Redesigning a nanobody against THEM4

The target was the acyl-coenzyme A thioesterase THEM4 from Vibrio: MFIHTPINHQQCAVCCQPFFNSHSVIQFRVMSDGGVLGEIVATEKVQGYQGVMQGGAISALHDTAMTHCLFSRNVCAMTAQLNVRFIKPVPLHTLIQVEAHCVKSKRGLYVLQSSIFINGQCYSTAEAKFMEHRCTA

The starting nanobody, numbered sequentially along its chain, was: DVQLQESGGGLVQAGGSLRLSCAASGSLSGFWFPGWWRQAPGKEREFVARINNVGSTRLADSVKGRFTISIDSAENTLALQMNRLKPEDTAVYYCFAFKDGEYWGQGTQVTVSS

The two are predicted to dock like this:
Amino acid sequence: MFIHTPINHQQCAVCCQPFFNSHSVIQFRVMSDGGVLGEIVATEKVQGYQGVMQGGAISALHDTAMTHCLFSRNVCAMTAQLNVRFIKPVPLHTLIQVEAHCVKSKRGLYVLQSSIFINGQCYSTAEAKFMEHRCTA
Amino acid sequence: DVQLQESGGGLVQAGGSLRLSCAASGSLSGFWFPGWWRQAPGKEREFVARINNVGSTRLADSVKGRFTISIDSAENTLALQMNRLKPEDTAVYYCFAFKDGEYWGQGTQVTVSS
């Protein structure tokens, strides 16, 4: 089942427009354990060094995955802290899988983790803190 | 440093089952996604299964429905239950874990005869 973006988030450059390439909007589905999985192919639109994805775009991929994990739980939240680890250069024109799950929640604070895989191999990880806010327009 | 040691490999007839275990010399709780990879003769090492900190699992398409991965935090071991084995599952199976880098076991041979 795919996750829909709340009304007050429908103008997001990353979640609601072709950001990682010029032709597709990334979509996420809920896994049986409550995490989310997204798939995307990055192109020169988000290139950093020759042939590889720009680090800020990798960070945006992590953030949108974790944000969608919160949307699947009917939580709207703002990123308060994002820590990204860049393990291997992420090549362009390759199918990328990003997974996110909630590690804990307390009093409107959510800690989430995200990992980027290509063919099962990890290229980047992230952990973030999100502060809940209203989903209203 | 963490050292990983696989066990439970061997020879099995097609349709049979094996359970692989991976013992870690340190706690697996600090690792992001312990898992299993395999390498058949003449082929590149390929992903089999992984498990994350909240128990979420991912398996390669070729083993979905036949293999199950689990972790025993009390015994600090990672397991791979392999059911309905096929000759194409024949490979050296490696335990894998990630923290600040990649940690690999030495491998255990699984041979599935027809």
């Amino acid at each position: 089942m795919f996750i829909h973006t709340p009304i007050n988030h429908q103008q997001c450059a990353v979640c609601c427009q072709p950001f990682f390439n010029s032709h597709s909007v990334i979509q996420f589905r809920v896994m049986s354990d409550g995490g989310v999985l997204g798939e995307i192919v990055a192109t020169e639109k988000v290139q950093g060094y020759q042939g590889v994805m720009q680090g800020g775009a990798i960070s945006a991929l992590h953030d949108t995955a974790m944000t969608h994990c919160l949307f699947s739980r009917n939580v709207c939240a703002m990123t308060a802290q994002l820590n990204v680890r860049f393990i291997k250069p992420v090549p362009l024109h390759t199918l990328i899988q990003v997974e996110a799950h909630c590690v804990k929640s307390k009093r409107g604070l959510y800690v989430l983790q995200s990992s980027i895989f290509i063919n099962g191999q990890c290229y980047s990880t992230a952990e973030a803190k999100f502060m809940e806010h209203r989903c209203t327009a | 440093d963490v050292q990983l040691q696989e066990s439970g490999g061997g020879l099995v007839q097609a349709g049979g089952s094996l359970r692989l275990s991976c013992a870690a010399s340190g706690s697996l709780s600090g690792f992001w996604f312990p898992g299993w990879w395999r390498q058949a003769p003449g082929k590149e090492r390929e992903f089999v299964a992984r498990i994350n900190n909240v128990g979420s699992t991912r398996l390669a398409d070729s083993v979905k429905g036949r293999f199950t991965i689990s972790i025993d935090s009390a015994e600090n071991t990672l397991a791979l239950q392999m059911n309905r084995l096929k000759p194409e599952d024949t490979a050296v199976y490696y335990c894998f874990a990630f923290k600040d880098g990649e940690y690999w076991g030495q491998g255990t041979q699984v041979t599935v005869s027809s």

All structures and outcomes here were predicted by a model rather than measured, and real binding may differ.

Trial 1. The replacements F33N and R58T were together predicted to be very harmful. In the starting design, the first parent, F33 in CDR1 lay against target F117 and C122, and R58 in CDR2 formed a salt bridge with target E99. The variant could not be placed reliably. Either the lost hydrophobic surface or the lost charge could have been responsible.

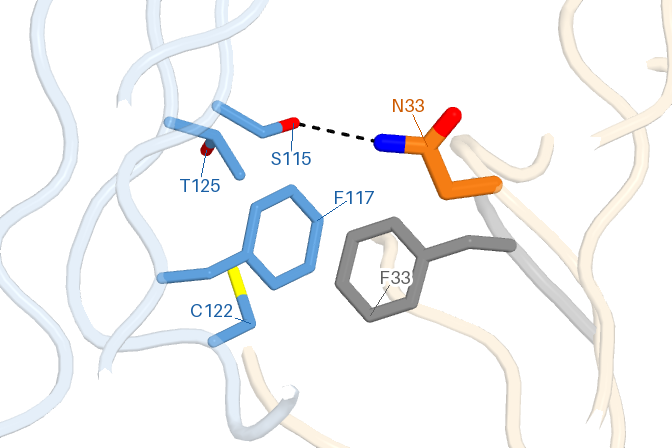
F33N is shown near target S115, F117, C122 and T125, with the old side chain gray, the new one orange and target residues blue. Each close-up shows one of several predicted models, with close polar atoms joined by dashes; the discussion ignores those that don't recur across predictions.

Trial 2. F33L alone greatly weakened the modelled interaction. Leucine kept the hydrophobic character but gave up the flat ring that met target F117 and C122, and no dependable pose emerged. With this parent's surrounding residues, the smaller side chain may have fitted the patch poorly.

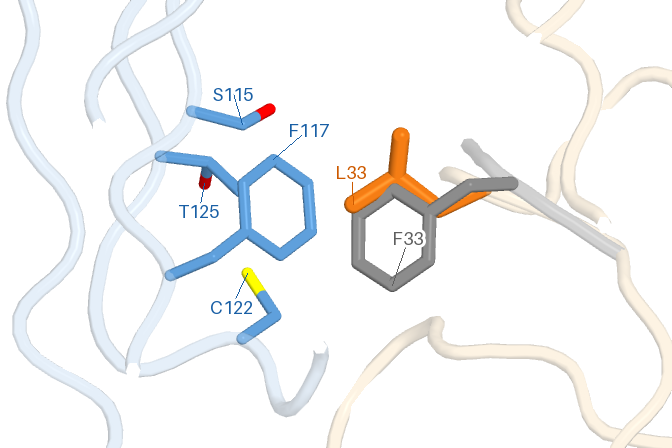
F33L is shown beside target S115, F117, C122 and T125.

Trial 3. With S56R in CDR2, the nanobody was predicted to bind far more weakly. The serine had touched target D33 and hydrogen-bonded to it. Although arginine can pair with aspartate, the variant's position on the target was uncertain, suggesting too little room for a long side chain.

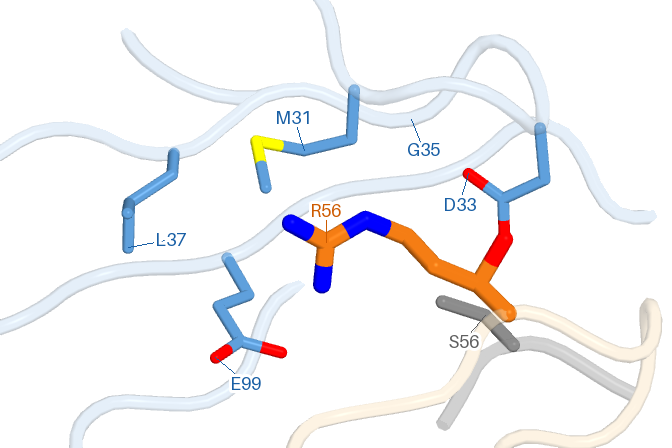
S56R is shown with target M31, D33, G35, L37 and E99.

Trial 4. D100N in CDR3 underperformed in silico and left the pose in doubt. D100 had made a backbone hydrogen bond to target R85, which asparagine could in principle also make, so the contacts did not explain the result. Losing a negative charge near that arginine may have mattered.

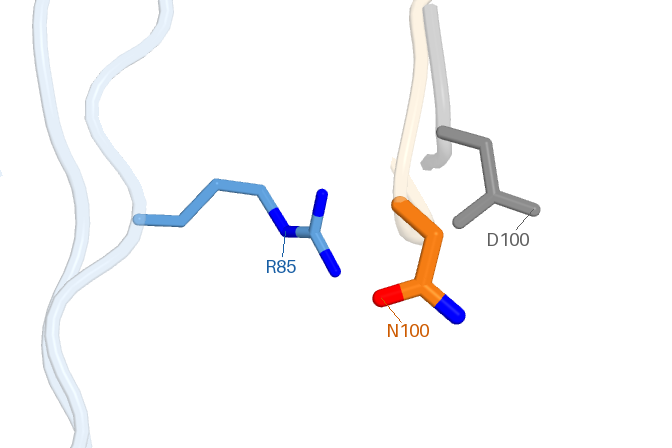
D100N is shown next to target R85.

Trial 5. S56K was predicted to destabilize the complex severely. The compact hydrogen-bonding partner of target D33 again became a long, positive side chain, and again no reliable arrangement was found. Opposite charges apparently did not make up for the added bulk.

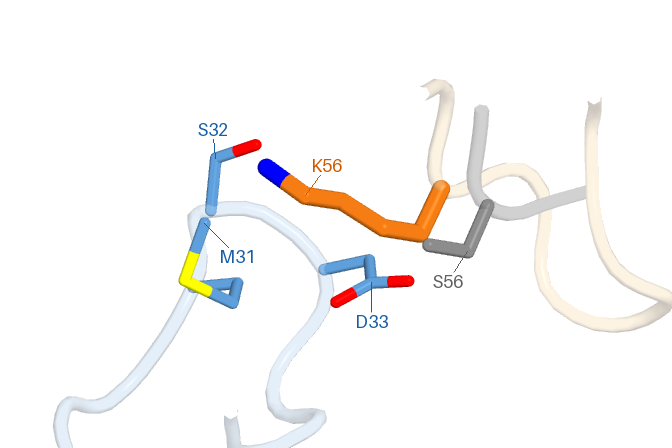
S56K is shown with target M31, S32 and D33.

Trial 6. D100A underperformed the parent by a wide margin in silico, with no trustworthy pose. Alanine removed both the charge and the polar group beside target R85. Since asparagine had cost less, both properties may have helped, perhaps by holding the CDR3 backbone in position.

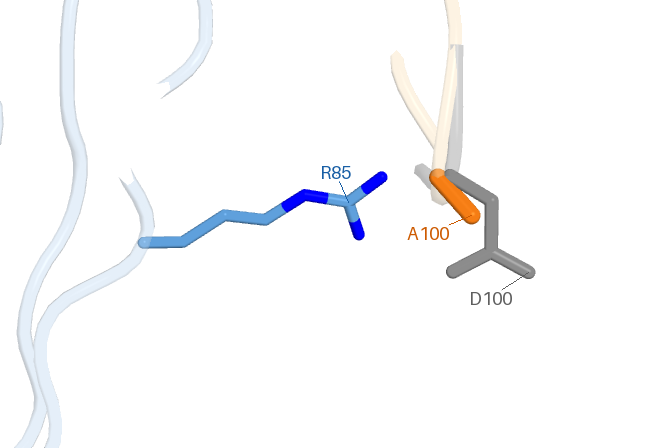
D100A, overlaid on the parent's pose, is shown near target R85.

Trial 7. G30D in CDR1 and F98L in CDR3 together strengthened the modelled interaction, and the variant became the parent. Position 30 had no consistent target contact before or after. L98 rested on target I87 as the phenylalanine had, while binder K99 gained a backbone hydrogen bond to target R85. CDR3 may have settled differently around the smaller side chain, but neither replacement could be credited alone.

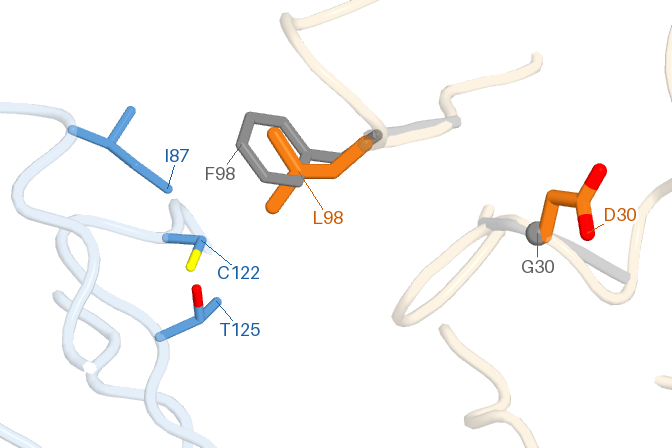
F98L and G30D are shown with target I87, C122 and T125.

Trial 8. R50F in CDR2 was predicted to be highly harmful. R50 had done two jobs, forming a salt bridge with target E99 and leaning on target F117. Phenylalanine could offer only the nonpolar contact, and the variant found no convincing placement. The charge pairing was probably important.

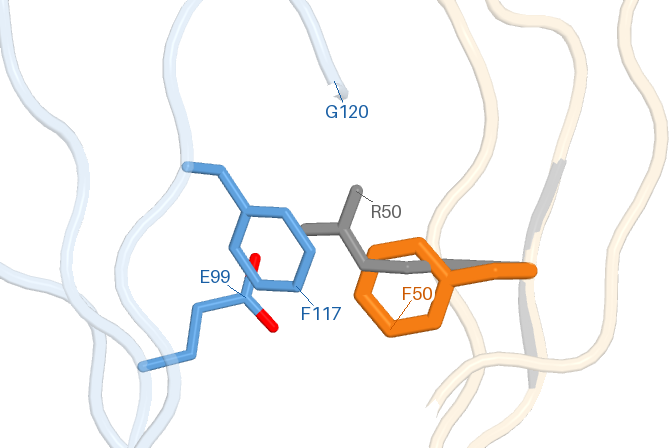
R50F, overlaid on the parent's pose, is shown with target E99, F117 and G120.

Trial 9. Combining W32S, R58N and L98V made the modelled interaction much weaker. In the parent, W32 in CDR1 covered target Q113 and T125, and L98 met target I87. R58 by now touched target M31 and formed salt bridges with both D33 and E99. All three side chains shrank and the pose became uncertain, so the loss could not be assigned to one site.

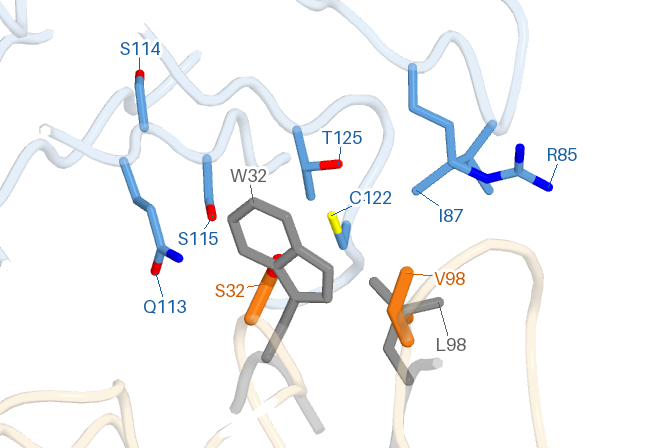
W32S and L98V are shown with target R85, I87, Q113, S115 and T125.

Trial 10. A variant carrying F33L, N52D and S56A was predicted to bind much more weakly and lacked a well-defined pose. Besides removing the ring beside target F117 and the hydroxyl that bonded to target D33, it charged position 52 in CDR2, where asparagine had touched and hydrogen-bonded to target H101. F33L had already been unfavorable alone, so the effects of the other two remained unclear.

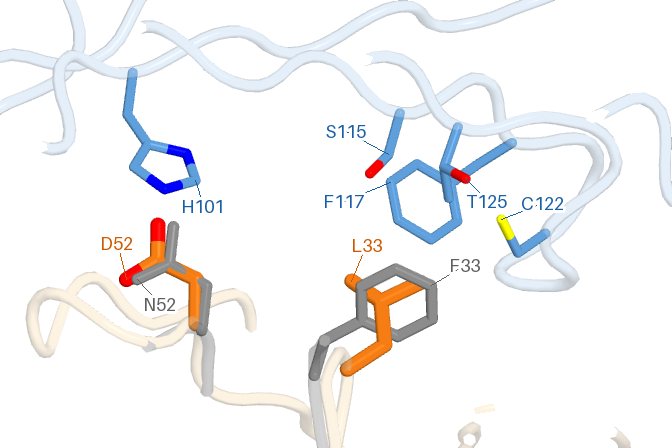
F33L and N52D, overlaid on the parent's pose, are shown with target H101, S115, F117, C122 and T125.

Trial 11. S56A by itself outperformed the parent in silico and was carried forward. Alanine stayed in contact with target D33 but lost the hydrogen bond, which was evidently dispensable. Taken with the arginine and lysine results, this suggested that small size mattered more than polarity here. It also pointed to F33L, N52D or both as the problem in trial 10.

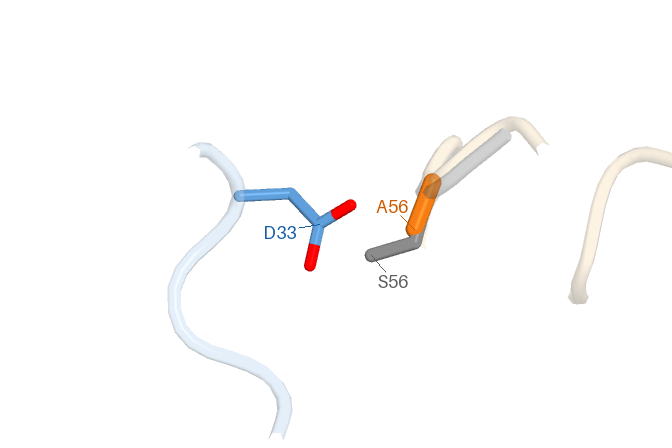
S56A is shown beside target D33.

Trial 12. F33I, A56L and L98M were jointly predicted to destabilize the complex greatly. The original residues had met target F117 and C122, D33, and I87, respectively. All three sites stayed nonpolar, yet the variant could not be positioned with confidence. Crowding by leucine at 56 would fit the earlier results, though the altered shapes at 33 and 98 could also have contributed.

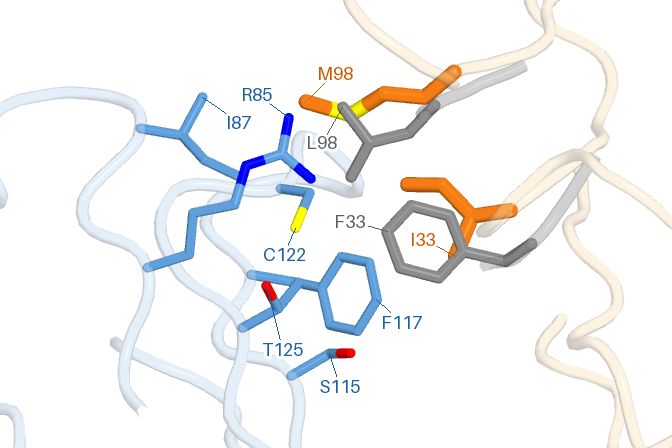
F33I and L98M are shown with target R85, I87, F117 and C122.

Trial 13. The CDR2 pair V54S and R58N fell far below the parent in silico, with no secure pose. Serine took away the nonpolar surface that V54 had laid on target H101. Asparagine, shorter and neutral, could not reproduce the salt bridges from R58 to target D33 and E99. Either loss might have loosened the loop's hold.

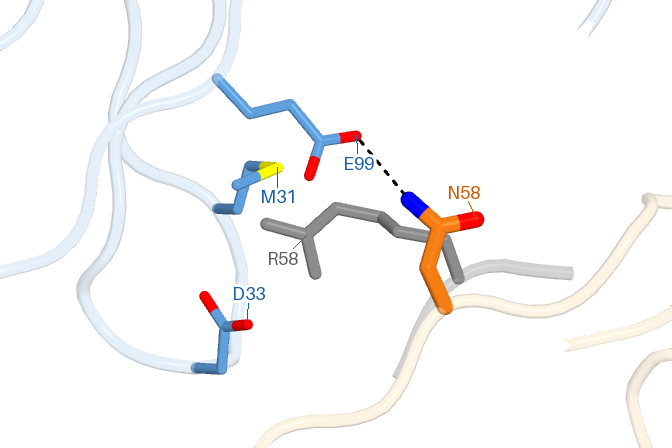
R58N is shown with target M31, D33 and E99.

Trial 14. The modelled interaction also weakened sharply with R58N and L98M, and its geometry was unresolved. Methionine kept a hydrophobic side chain for target I87, whereas asparagine again gave up the charge facing target D33 and E99. Every variant lacking R58 had fared badly, which suggested a need for arginine, although it was never replaced alone.

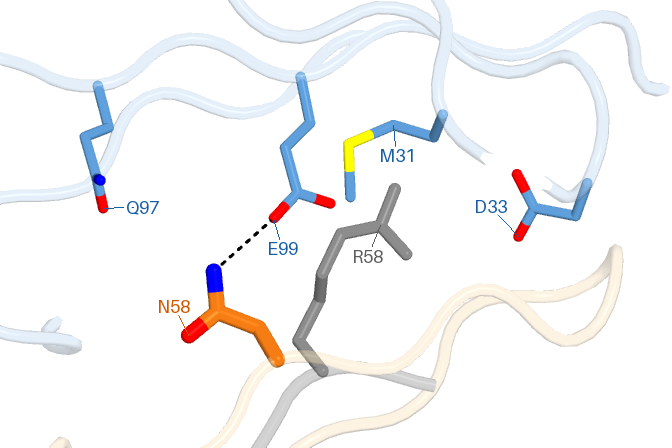
R58N is shown among target M31, D33, Q97 and E99.

Trial 15. Together, W32F, N52S and T57D were predicted to be strongly harmful, leaving no credible pose. Phenylalanine offered target Q113 and T125 a smaller ring, and serine shortened the reach toward target H101. In CDR2, T57 had only grazed target D33, but an aspartate there might have repelled it. These possibilities could not be separated.

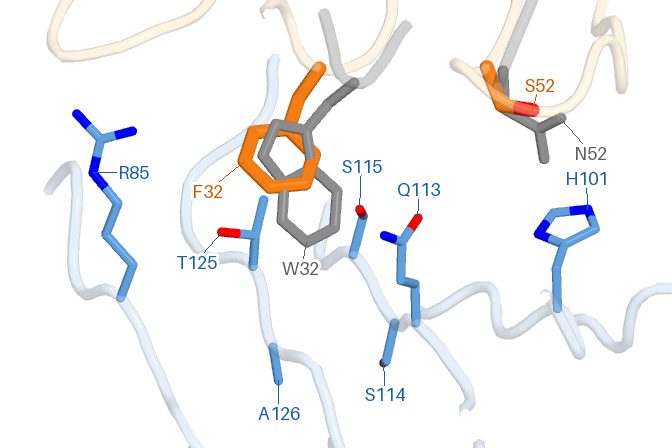
W32F and N52S are shown with target H101, Q113, S115, T125 and A126.

Trial 16. With F33L, P34L and T57I, the nanobody was predicted to bind more tightly, and all three were kept. L33 retained the contacts with target F117 and C122, position 34 still had no stable target contact, and I57 only brushed target D33. Binder W32 gained a hydrogen bond to target S115 and contact with A126, while binder N52 stopped packing against target H101 but kept its hydrogen bond. Removing the neighboring proline may have let CDR1 adjust around a leucine that had been unfavorable in trial 2. That explanation was not tested separately, and the parent had also changed since then.

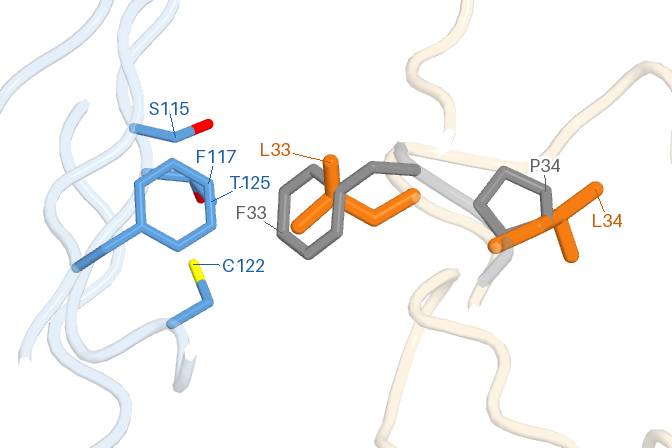
F33L and P34L are shown with target S115, F117, C122 and T125.

This variant was the best overall, carrying G30D, F33L, P34L, S56A, T57I and F98L. It far outperformed the starting design in silico, although its predicted interface was only moderately certain. Its sequence was: DVQLQESGGGLVQAGGSLRLSCAASGSLSDFWLLGWWRQAPGKEREFVARINNVGAIRLADSVKGRFTISIDSAENTLALQMNRLKPEDTAVYYCFALKDGEYWGQGTQVTVSS

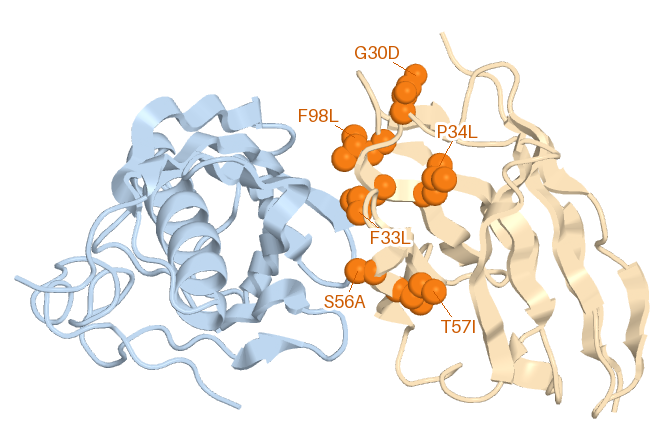
The final complex is shown with the target pale blue, the binder pale orange and side chains that differ from the start as orange spheres.

The predictions favored a binder that paired positive charge with the target's acidic residues and covered the nearby strands with hydrophobic side chains. Binder R50 and R58 supplied the charge, both reaching target E99 and R58 also reaching D33. The large ring of W32 covered target Q113, T125 and A126 and bonded to S115. Position 33 suited a hydrophobic residue against target F117 and C122, either phenylalanine or, in the final setting, leucine. Leucine at 98 met target I87 and C122.

Around this core, the favored design kept binder N52, N53 and V54 at target H101, a small alanine at 56, and aspartate at 100, beside the backbone bond from binder K99 to target R85. Framework W37 and F47 near target G120, and the salt bridge from binder E102 to target K88, persisted but were never varied. The predictions argued against long side chains at 56, phenylalanine at 50 and neutralizing D100. On the weaker evidence of combined replacements, they also argued against removing R58 or shrinking W32.